Student: The target is a putative bacterial hydrolase: MNIEQTAVVLIDVQGKLATIMNDSEHTVNNIEKLVKGAKVLDLPVLWLEQYPKGLGPTVPSIAAELGEQKPIEKVTFSAWKTDEFKNALIALNRKNILICGIEAHICVYQTAKDLNNAGFNVEVVTDAIDSRNEANKQLAIQRLMQDRIALTSVETALFELVEVASGDRFKQISKIVK

The starting minibinder is: MTVEEMVEELGELDPAIAGQLLYYFMTIGEAVARDGTPEEREEFERQRARLARDDLAEARRKAAAQ

Co-folded model of the target and the binder:
């Protein structure tokens, strides 16, 4: 997995929805780390919000990392079924996709499956996904494995992209994941 | 018109939006019902009524513009 072929998909990490996840504080913190790492490595982030008029905006600490970027709003569970997202992803011309967000067993799983079926090399960042209960998160992980979709973690993915334990990028990434 | 009646009509005019409103009820609504204060429950009821009304009005406008 190399930087030039990699993008991050950030799914639905919105206000009140995030706070009701099973391990909300830990999950949000790890998503923050992934987004900060993506900035250090100049990875594009495809940023989704589900029904924001109802579910509200993305958690402020994460939205702040994305600067002037605007989220793609969706009313589909799979982001691939939203034309704006599909067109943006194709236009990036990147084959390796890191997926994070909520809920693991709904929008995350369905997006991962659709992208995998569309020919992308998908990796789901398991410490940066969550569901309202642990059983549904574990179900999503089992189904991802059965569908032969790769699993990773924030630290695993970021160090694979950095490749070498030296230089400014390595130092910045090491500080983020600690 | 009840929220339930609005959601039913919305489901005929714009099933995707109706599905999102029901997802909002299932996630935020159930959490507020389980763990919310009386004030949070009242606010949720106001928000679900507002969302149903606004989404139905928009769906009706789109249907009429055809």
């Amino acid at each position: 997995m190399n930087i030039e072929q990699t993008a991050v998909v950030l799914i639905d990490v919105q206000g009140k929805l995030a706070t009701i996840m099973n391990d909300s504080e830990h999950t949000v913190n790890n998503i923050e780390k992934l987004v900060k790492g993506a900035k250090v490595l100049d990875l594009p982030v495809l940023w989704l919000e589900q029904y924001p008029k109802g579910l509200g905006p993305t958690v402020p600490s994460i939205a702040a990392e994305l600067g002037e970027q605007k989220p793609i709003e969706k009313v589909t569970f799979s982001a691939w079924k939203t034309d704006e997202f599909k067109n943006a992803l194709i236009a990036l011309n990147r084959k390796n996709i890191l997926i994070c967000g909520i809920e693991a067993h709904i929008c995350v799983y369905q997006t991962a499956k659709d992208l995998n079926n569309a020919g992308f090399n998908v990796e789901v960042v398991t410490d940066a996904i969550d569901s309202r209960n642990e059983a549904n998160k574990q179900l999503a992980i089992q189904r991802l494995m059965q569908d032969r979709i790769a699993l990773t973690s924030v630290e695993t993915a970021l160090f694979e992209l950095v490749e070498v334990a030296s230089g400014d990028r390595f130092k910045q990434i090491s500080k983020i994941v600690k | 018109m009840t929220v339930e009646e609005m959601v039913e009509e919305l489901g005929e005019l714009d099933p995707a939006i109706a599905g999102q409103l029901l997802y909002y009820f299932m996630t935020i609504g159930e959490a507020v019902a389980r763990d919310g204060t009386p004030e949070e429950r009242e606010e949720f009821e106001r928000q679900r009524a507002r969302l149903a009304r606004d989404d139905l009005a928009e769906a009706r406008r789109k249907a009429a513009a055809q």

Tutor: All structures and outcomes here are computed predictions, judged at the binding interface, rather than measurements.

Student: I'm thinking about Y to H at position 23, I to W at 28 and L to I at 51 in the binder. Worth it?

Tutor: Probably not; predicted binding falls sharply. In the starting design, our baseline, binder Y23 hydrogen-bonds to target E103 and lies against L55 and F77. Binder I28 meets target K16 and L55, and binder L51 meets target K53 and G54. The candidate cannot be placed reliably, so its contacts are unknown.

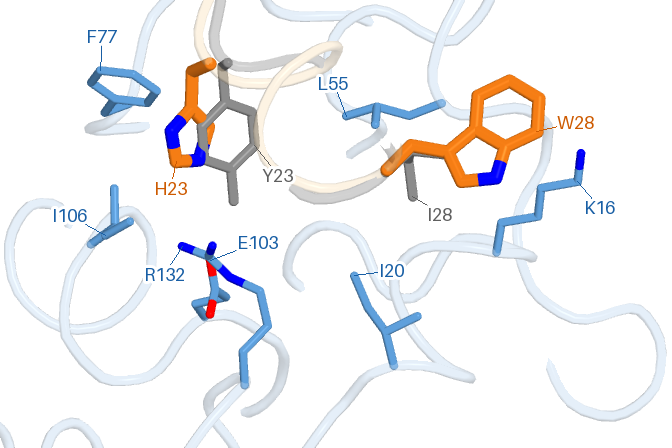
Y to H at position 23 and I to W at 28, overlaid on the baseline pose (old side chains gray, new orange), near target K16, L55 and E103 (blue). Only one of the repeated predictions is pictured each time, with dashes for its possible hydrogen bonds; the text follows the consensus of the predictions, so the two can differ.

Student: Is I to L at position 17, Y to H at 23 and Y to E at 24 worth synthesizing for tighter binding?

Tutor: No, predicted binding is much weaker. Binder I17 normally touches target V75, and binder Y24 covers target Y51 and G54. No dependable pose emerges; replacing both tyrosines may remove too much packing surface.

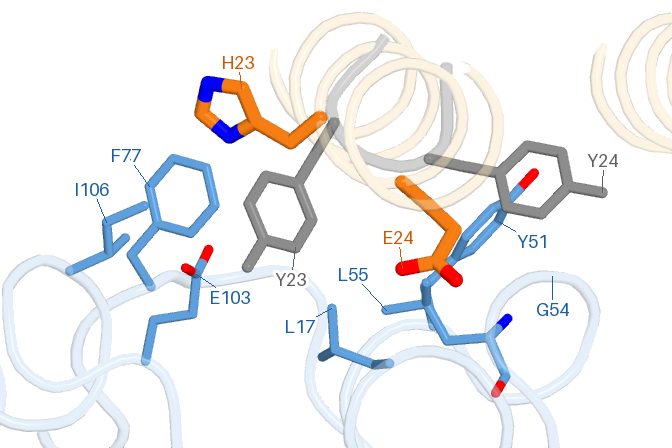
Y to E at position 24 and Y to H at 23, overlaid on the baseline pose near target Y51, G54 and E103.

Student: Would Y to E at position 23, Y to T at 24 and L to E at 51 hurt the interaction?

Tutor: Yes, a large loss is predicted, again with uncertain placement. Glutamate at 23 could repel target E103, but its effect isn't isolated.

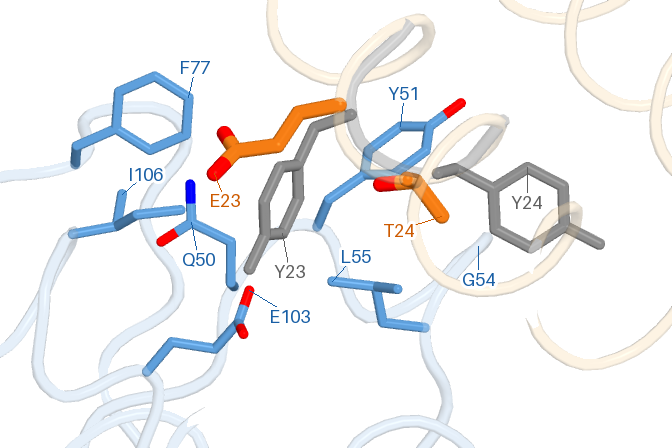
Y to E at position 23 and Y to T at 24, overlaid on the baseline pose near target Y51, F77 and E103.

Student: Is Q to S at position 20, I to V at 28 and D to A at 55 worth trying?

Tutor: Probably not; binding is predicted to fall. Serine keeps glutamine's hydrogen bond to target Q50 but no longer reaches the V75 backbone. Valine loses target L55. Alanine, on binder helix 3, gives up aspartate's hydrogen bond to target Y51 and salt bridge with K53.

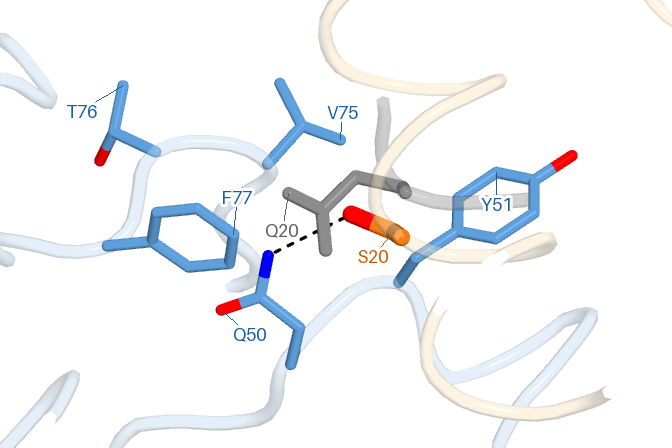
Q to S at position 20, near target Q50, Y51 and V75.

Student: Should I synthesize Y to V at position 24, I to V at 28 and D to H at 55?

Tutor: No, it is expected to bind worse. Binder V24 picks up target L55 while binder V28 loses it. Histidine still hydrogen-bonds to target Y51 but lacks the K53 salt bridge, which may contribute.

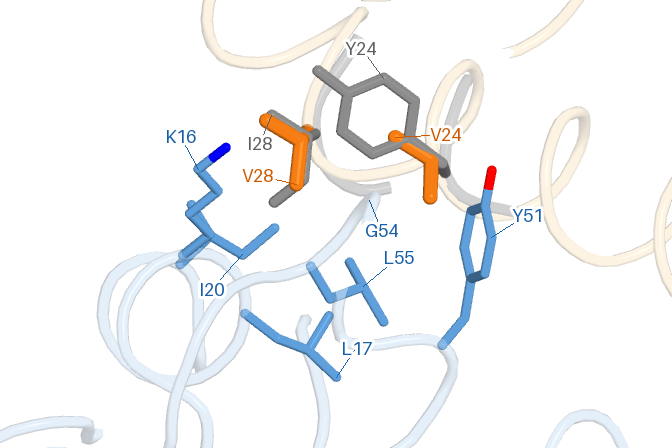
Y to V at position 24 and I to V at 28, near target K16, Y51 and L55.

Student: Is I to Q at position 17 with Y to A at 24 likely to hurt?

Tutor: Yes, predicted binding drops steeply, with no trustworthy pose. Polar glutamine and tiny alanine plausibly leave too little nonpolar surface against target V75 and Y51.

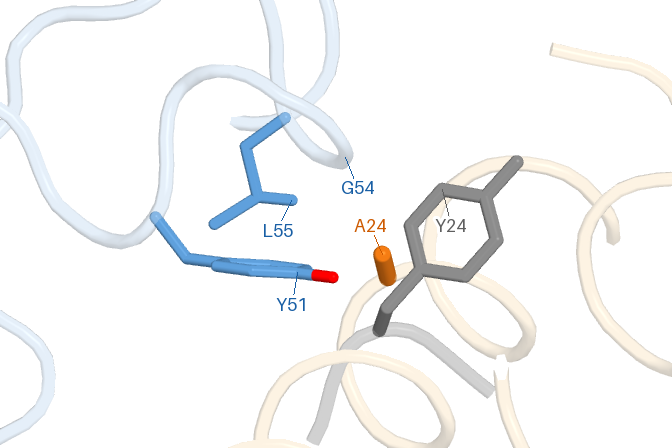
Y to A at position 24, near target Y51, G54 and L55.

Student: How about Q to L at position 20, I to Y at 28 and D to E at 55?

Tutor: Probably not; a large fall is predicted. Glutamate preserves aspartate's polar contacts, and leucine packs where glutamine does, but cannot hydrogen-bond to target Q50 or the V75 backbone. Tyrosine loses target L55. New hydrogen bonds to target K16 apparently don't compensate.

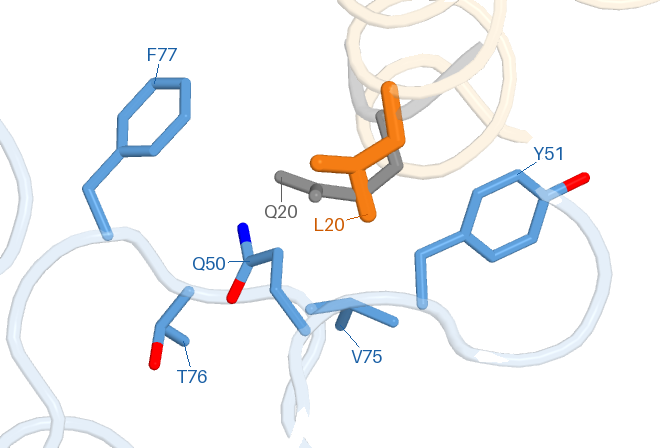
Q to L at position 20, near target Q50, Y51 and V75.

Student: Is a candidate with A to I at position 16 and L to Q at 51 worth making?

Tutor: No, modelled binding is far worse. Binder A16 only grazes target V75, while binder L51 rests on target K53 and G54. Without a reliable new pose, the cause stays unclear.

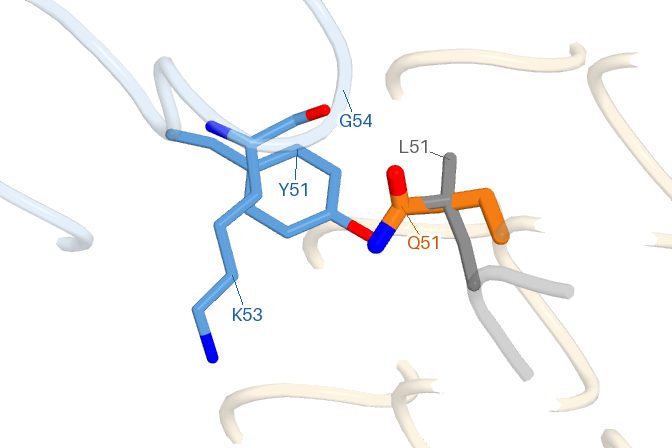
L to Q at position 51, near target Y51, K53 and G54.

Student: Would Y to M at position 24, M to D at 26 and Q to K at 47 do harm?

Tutor: No, they are predicted to help. Binder M24 trades target Y51 for L55 and keeps G54, so a ring seems dispensable here. Aspartate forms a salt bridge with target R132, which the old methionine hardly reaches. Lysine hydrogen-bonds to the target's G54 backbone, whereas glutamine has no lasting contact. Any of these could contribute, and all enter the baseline.

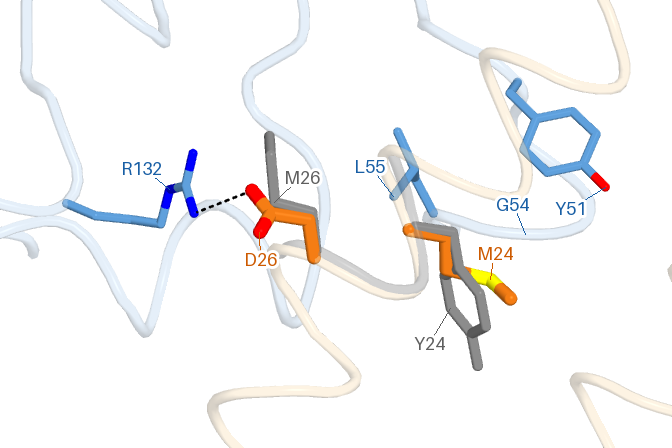
Y to M at position 24 and M to D at 26, near target G54, L55 and R132.

Student: I'm considering L to I at position 21 and I to Y at 28. Worth it?

Tutor: Probably not; predicted binding falls sharply. Isoleucine extends leucine's contact with target Y51 to Q50 and V75, and tyrosine retains target K16 and L55. But the binder shifts, and its Q20 loses the hydrogen bond to target Q50. The new shapes may unseat the helix.

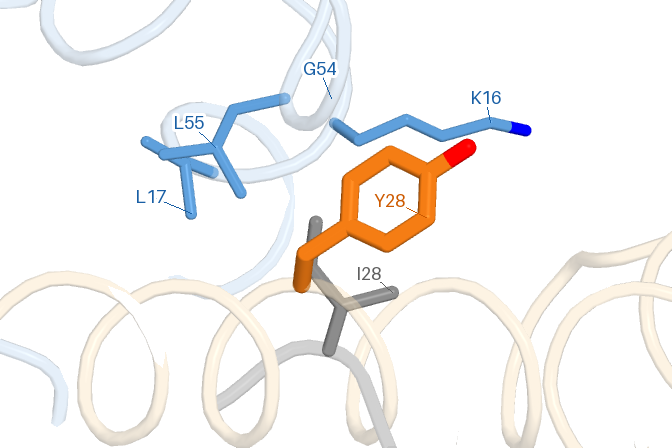
I to Y at position 28, near target K16 and L55.

Student: Does A to S at position 16, L to H at 51 and D to W at 55 merit synthesis?

Tutor: No, much weaker binding is expected. Serine, like alanine, only brushes target V75. Histidine and tryptophan both hydrogen-bond to target Y51, but the K53 salt bridge disappears, again suggesting that charge at binder position 55 matters.

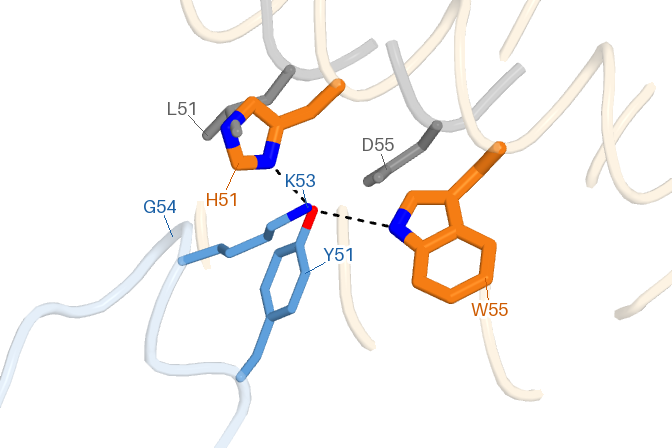
L to H at position 51 and D to W at 55, near target Y51 and K53.

Student: Could A to D at position 16 and Q to N at 20 hurt?

Tutor: No, a gain is predicted, and this becomes the baseline. Aspartate settles against target V75 where alanine scarcely touches it. Asparagine keeps the hydrogen bonds to target Q50 and the V75 backbone with a shorter, perhaps better-fitting amide. Binder Y23 loses target F77, so that contact appears expendable.

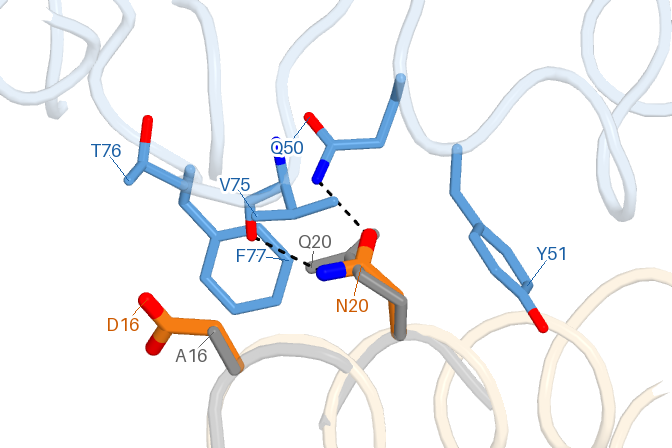
Q to N at position 20 and A to D at 16, near target Q50 and V75.

Student: Is D to Q at position 26 with A to M at 31 worthwhile?

Tutor: Not for binding; little change is expected, so the baseline stays. Methionine adds packing against target K16 and I20 without evident benefit. In this baseline's model, binder D26 only skims target R132, as does glutamine, so that salt bridge seems inconsistent.

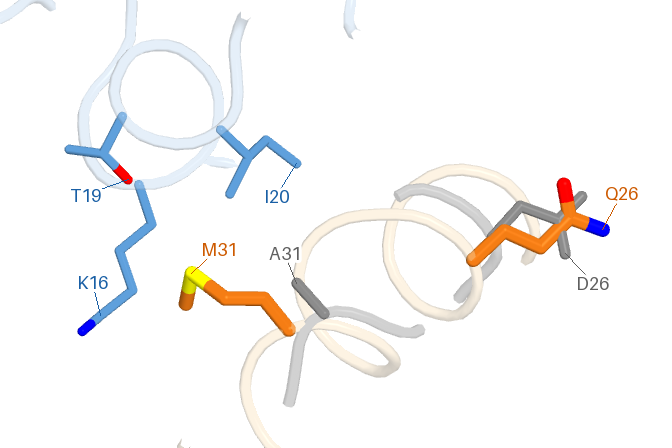
A to M at position 31 and D to Q at 26, with target K16 and I20.

Student: Would you synthesize D to Q at position 16, Y to W at 23 and D to S at 55?

Tutor: No, predicted binding is far worse. Glutamine keeps target V75, but tryptophan loses tyrosine's hydrogen bond to target E103 and its packing against L55. Serine holds target Y51 without the K53 salt bridge. Either mutation could be costly.

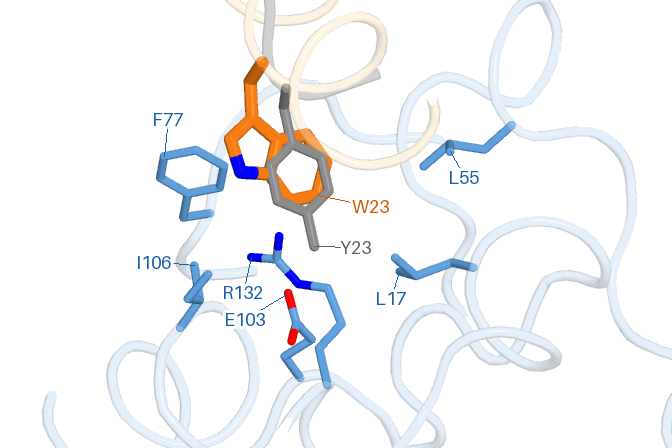
Y to W at position 23, near target L17, F77 and E103.

Student: Would L to H at position 21, F to E at 25 and R to E at 34 weaken the interaction?

Tutor: No, they are predicted to strengthen it, and they join the baseline. Histidine lies against target Y51 as leucine does and adds a hydrogen bond to it. That is a plausible reason, though binder positions 25 and 34, without stable target contacts before or after, could act indirectly.

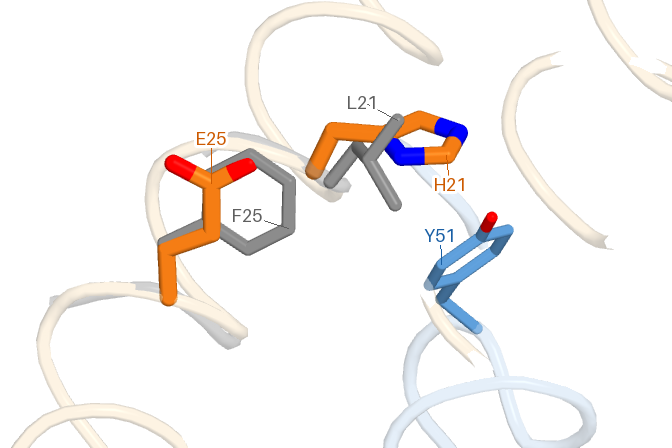
L to H at position 21 and F to E at 25, with target Y51.

Student: What about N to Q at position 20 and T to I at 27?

Tutor: Probably not; a steep loss is predicted. Glutamine keeps asparagine's hydrogen bonds and serves in earlier baselines, so suspicion falls on isoleucine, which loses threonine's contact with target L17. Binder Y23 also loses its bond to target E103, and binder D26 its salt bridge to target R132, present in this baseline.

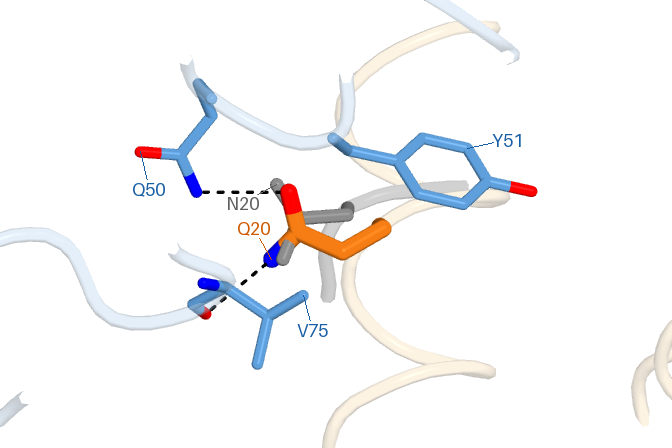
N to Q at position 20, near target Q50, Y51 and V75.

Student: Is I to L at position 17, N to H at 20 and D to N at 55 worth synthesizing?

Tutor: No, expected binding is much weaker. Leucine moves from target V75 to Y51, and neutral asparagine forfeits the salt bridge to target K53. Histidine keeps position 20's hydrogen bonds, but its bulk may disturb its neighbors: binder D16, H21 and Y23 all lose some packing.

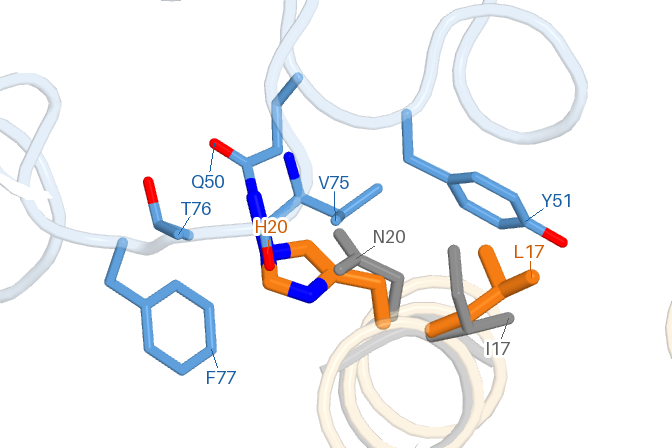
N to H at position 20 and I to L at 17, near target Q50, Y51 and V75.

Student: Is D to E at position 26 with L to Q at 51 likely to hurt?

Tutor: Yes, a large drop is predicted. Glutamate keeps the charge yet loses the salt bridge with target R132, while glutamine still touches target K53. Since that bridge comes and goes between baselines, the contacts don't fully explain the drop.

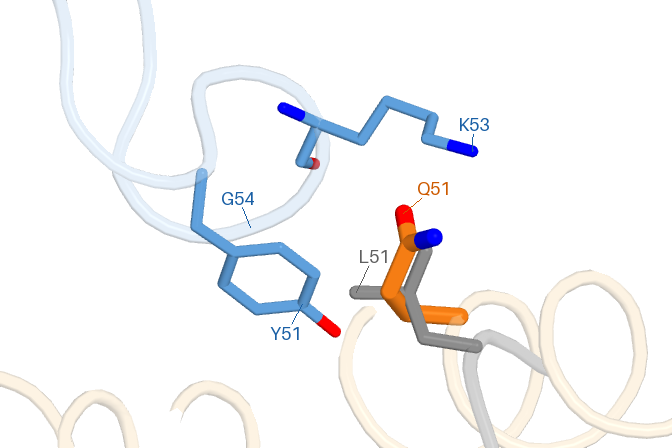
L to Q at position 51, near target Y51, K53 and G54.

Student: Which candidate is best overall?

Tutor: The one adding H21, E25 and E34 to the binder's retained D16, N20, M24, D26 and K47. It has a confidently modelled interface and is predicted to bind far better than the start: MTVEEMVEELGELDPDIAGNHLYMEDTIGEAVAEDGTPEEREEFERKRARLARDDLAEARRKAAAQ

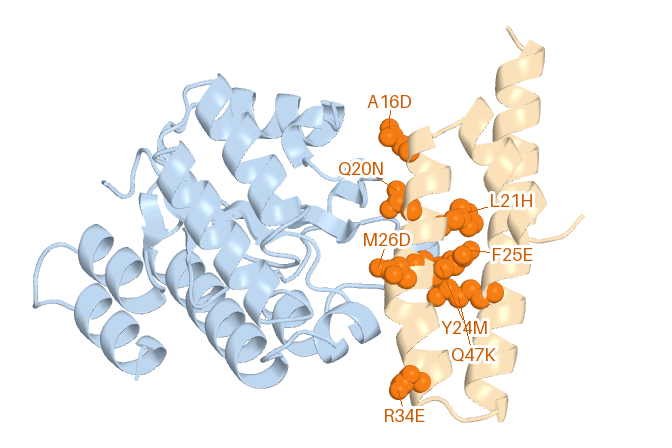
The final complex, with the target pale blue, the binder pale orange and mutated side chains as orange spheres.

Student: What does this target want from a binder?

Tutor: On helix 2, the predictions favor a short amide at 20 for target Q50 and the V75 backbone, histidine at 21 for target Y51, and tyrosine at 23 for target E103. Around these, binder D16 and I17 cover target V75, nonpolar M24 and I28 cover target L55, and the binder's small T27 and acidic D26 meet target L17 and R132. On helix 3, they favor lysine at 47 for the target's G54 backbone, plus leucine at 51 and aspartate at 55 for target K53.

They argue against replacing binder Y23, removing the hydrogen bonds at 20 or the charge at 55, placing aromatics at 28, or making 51 polar. Every candidate combines mutations, so each single-position preference remains an inference.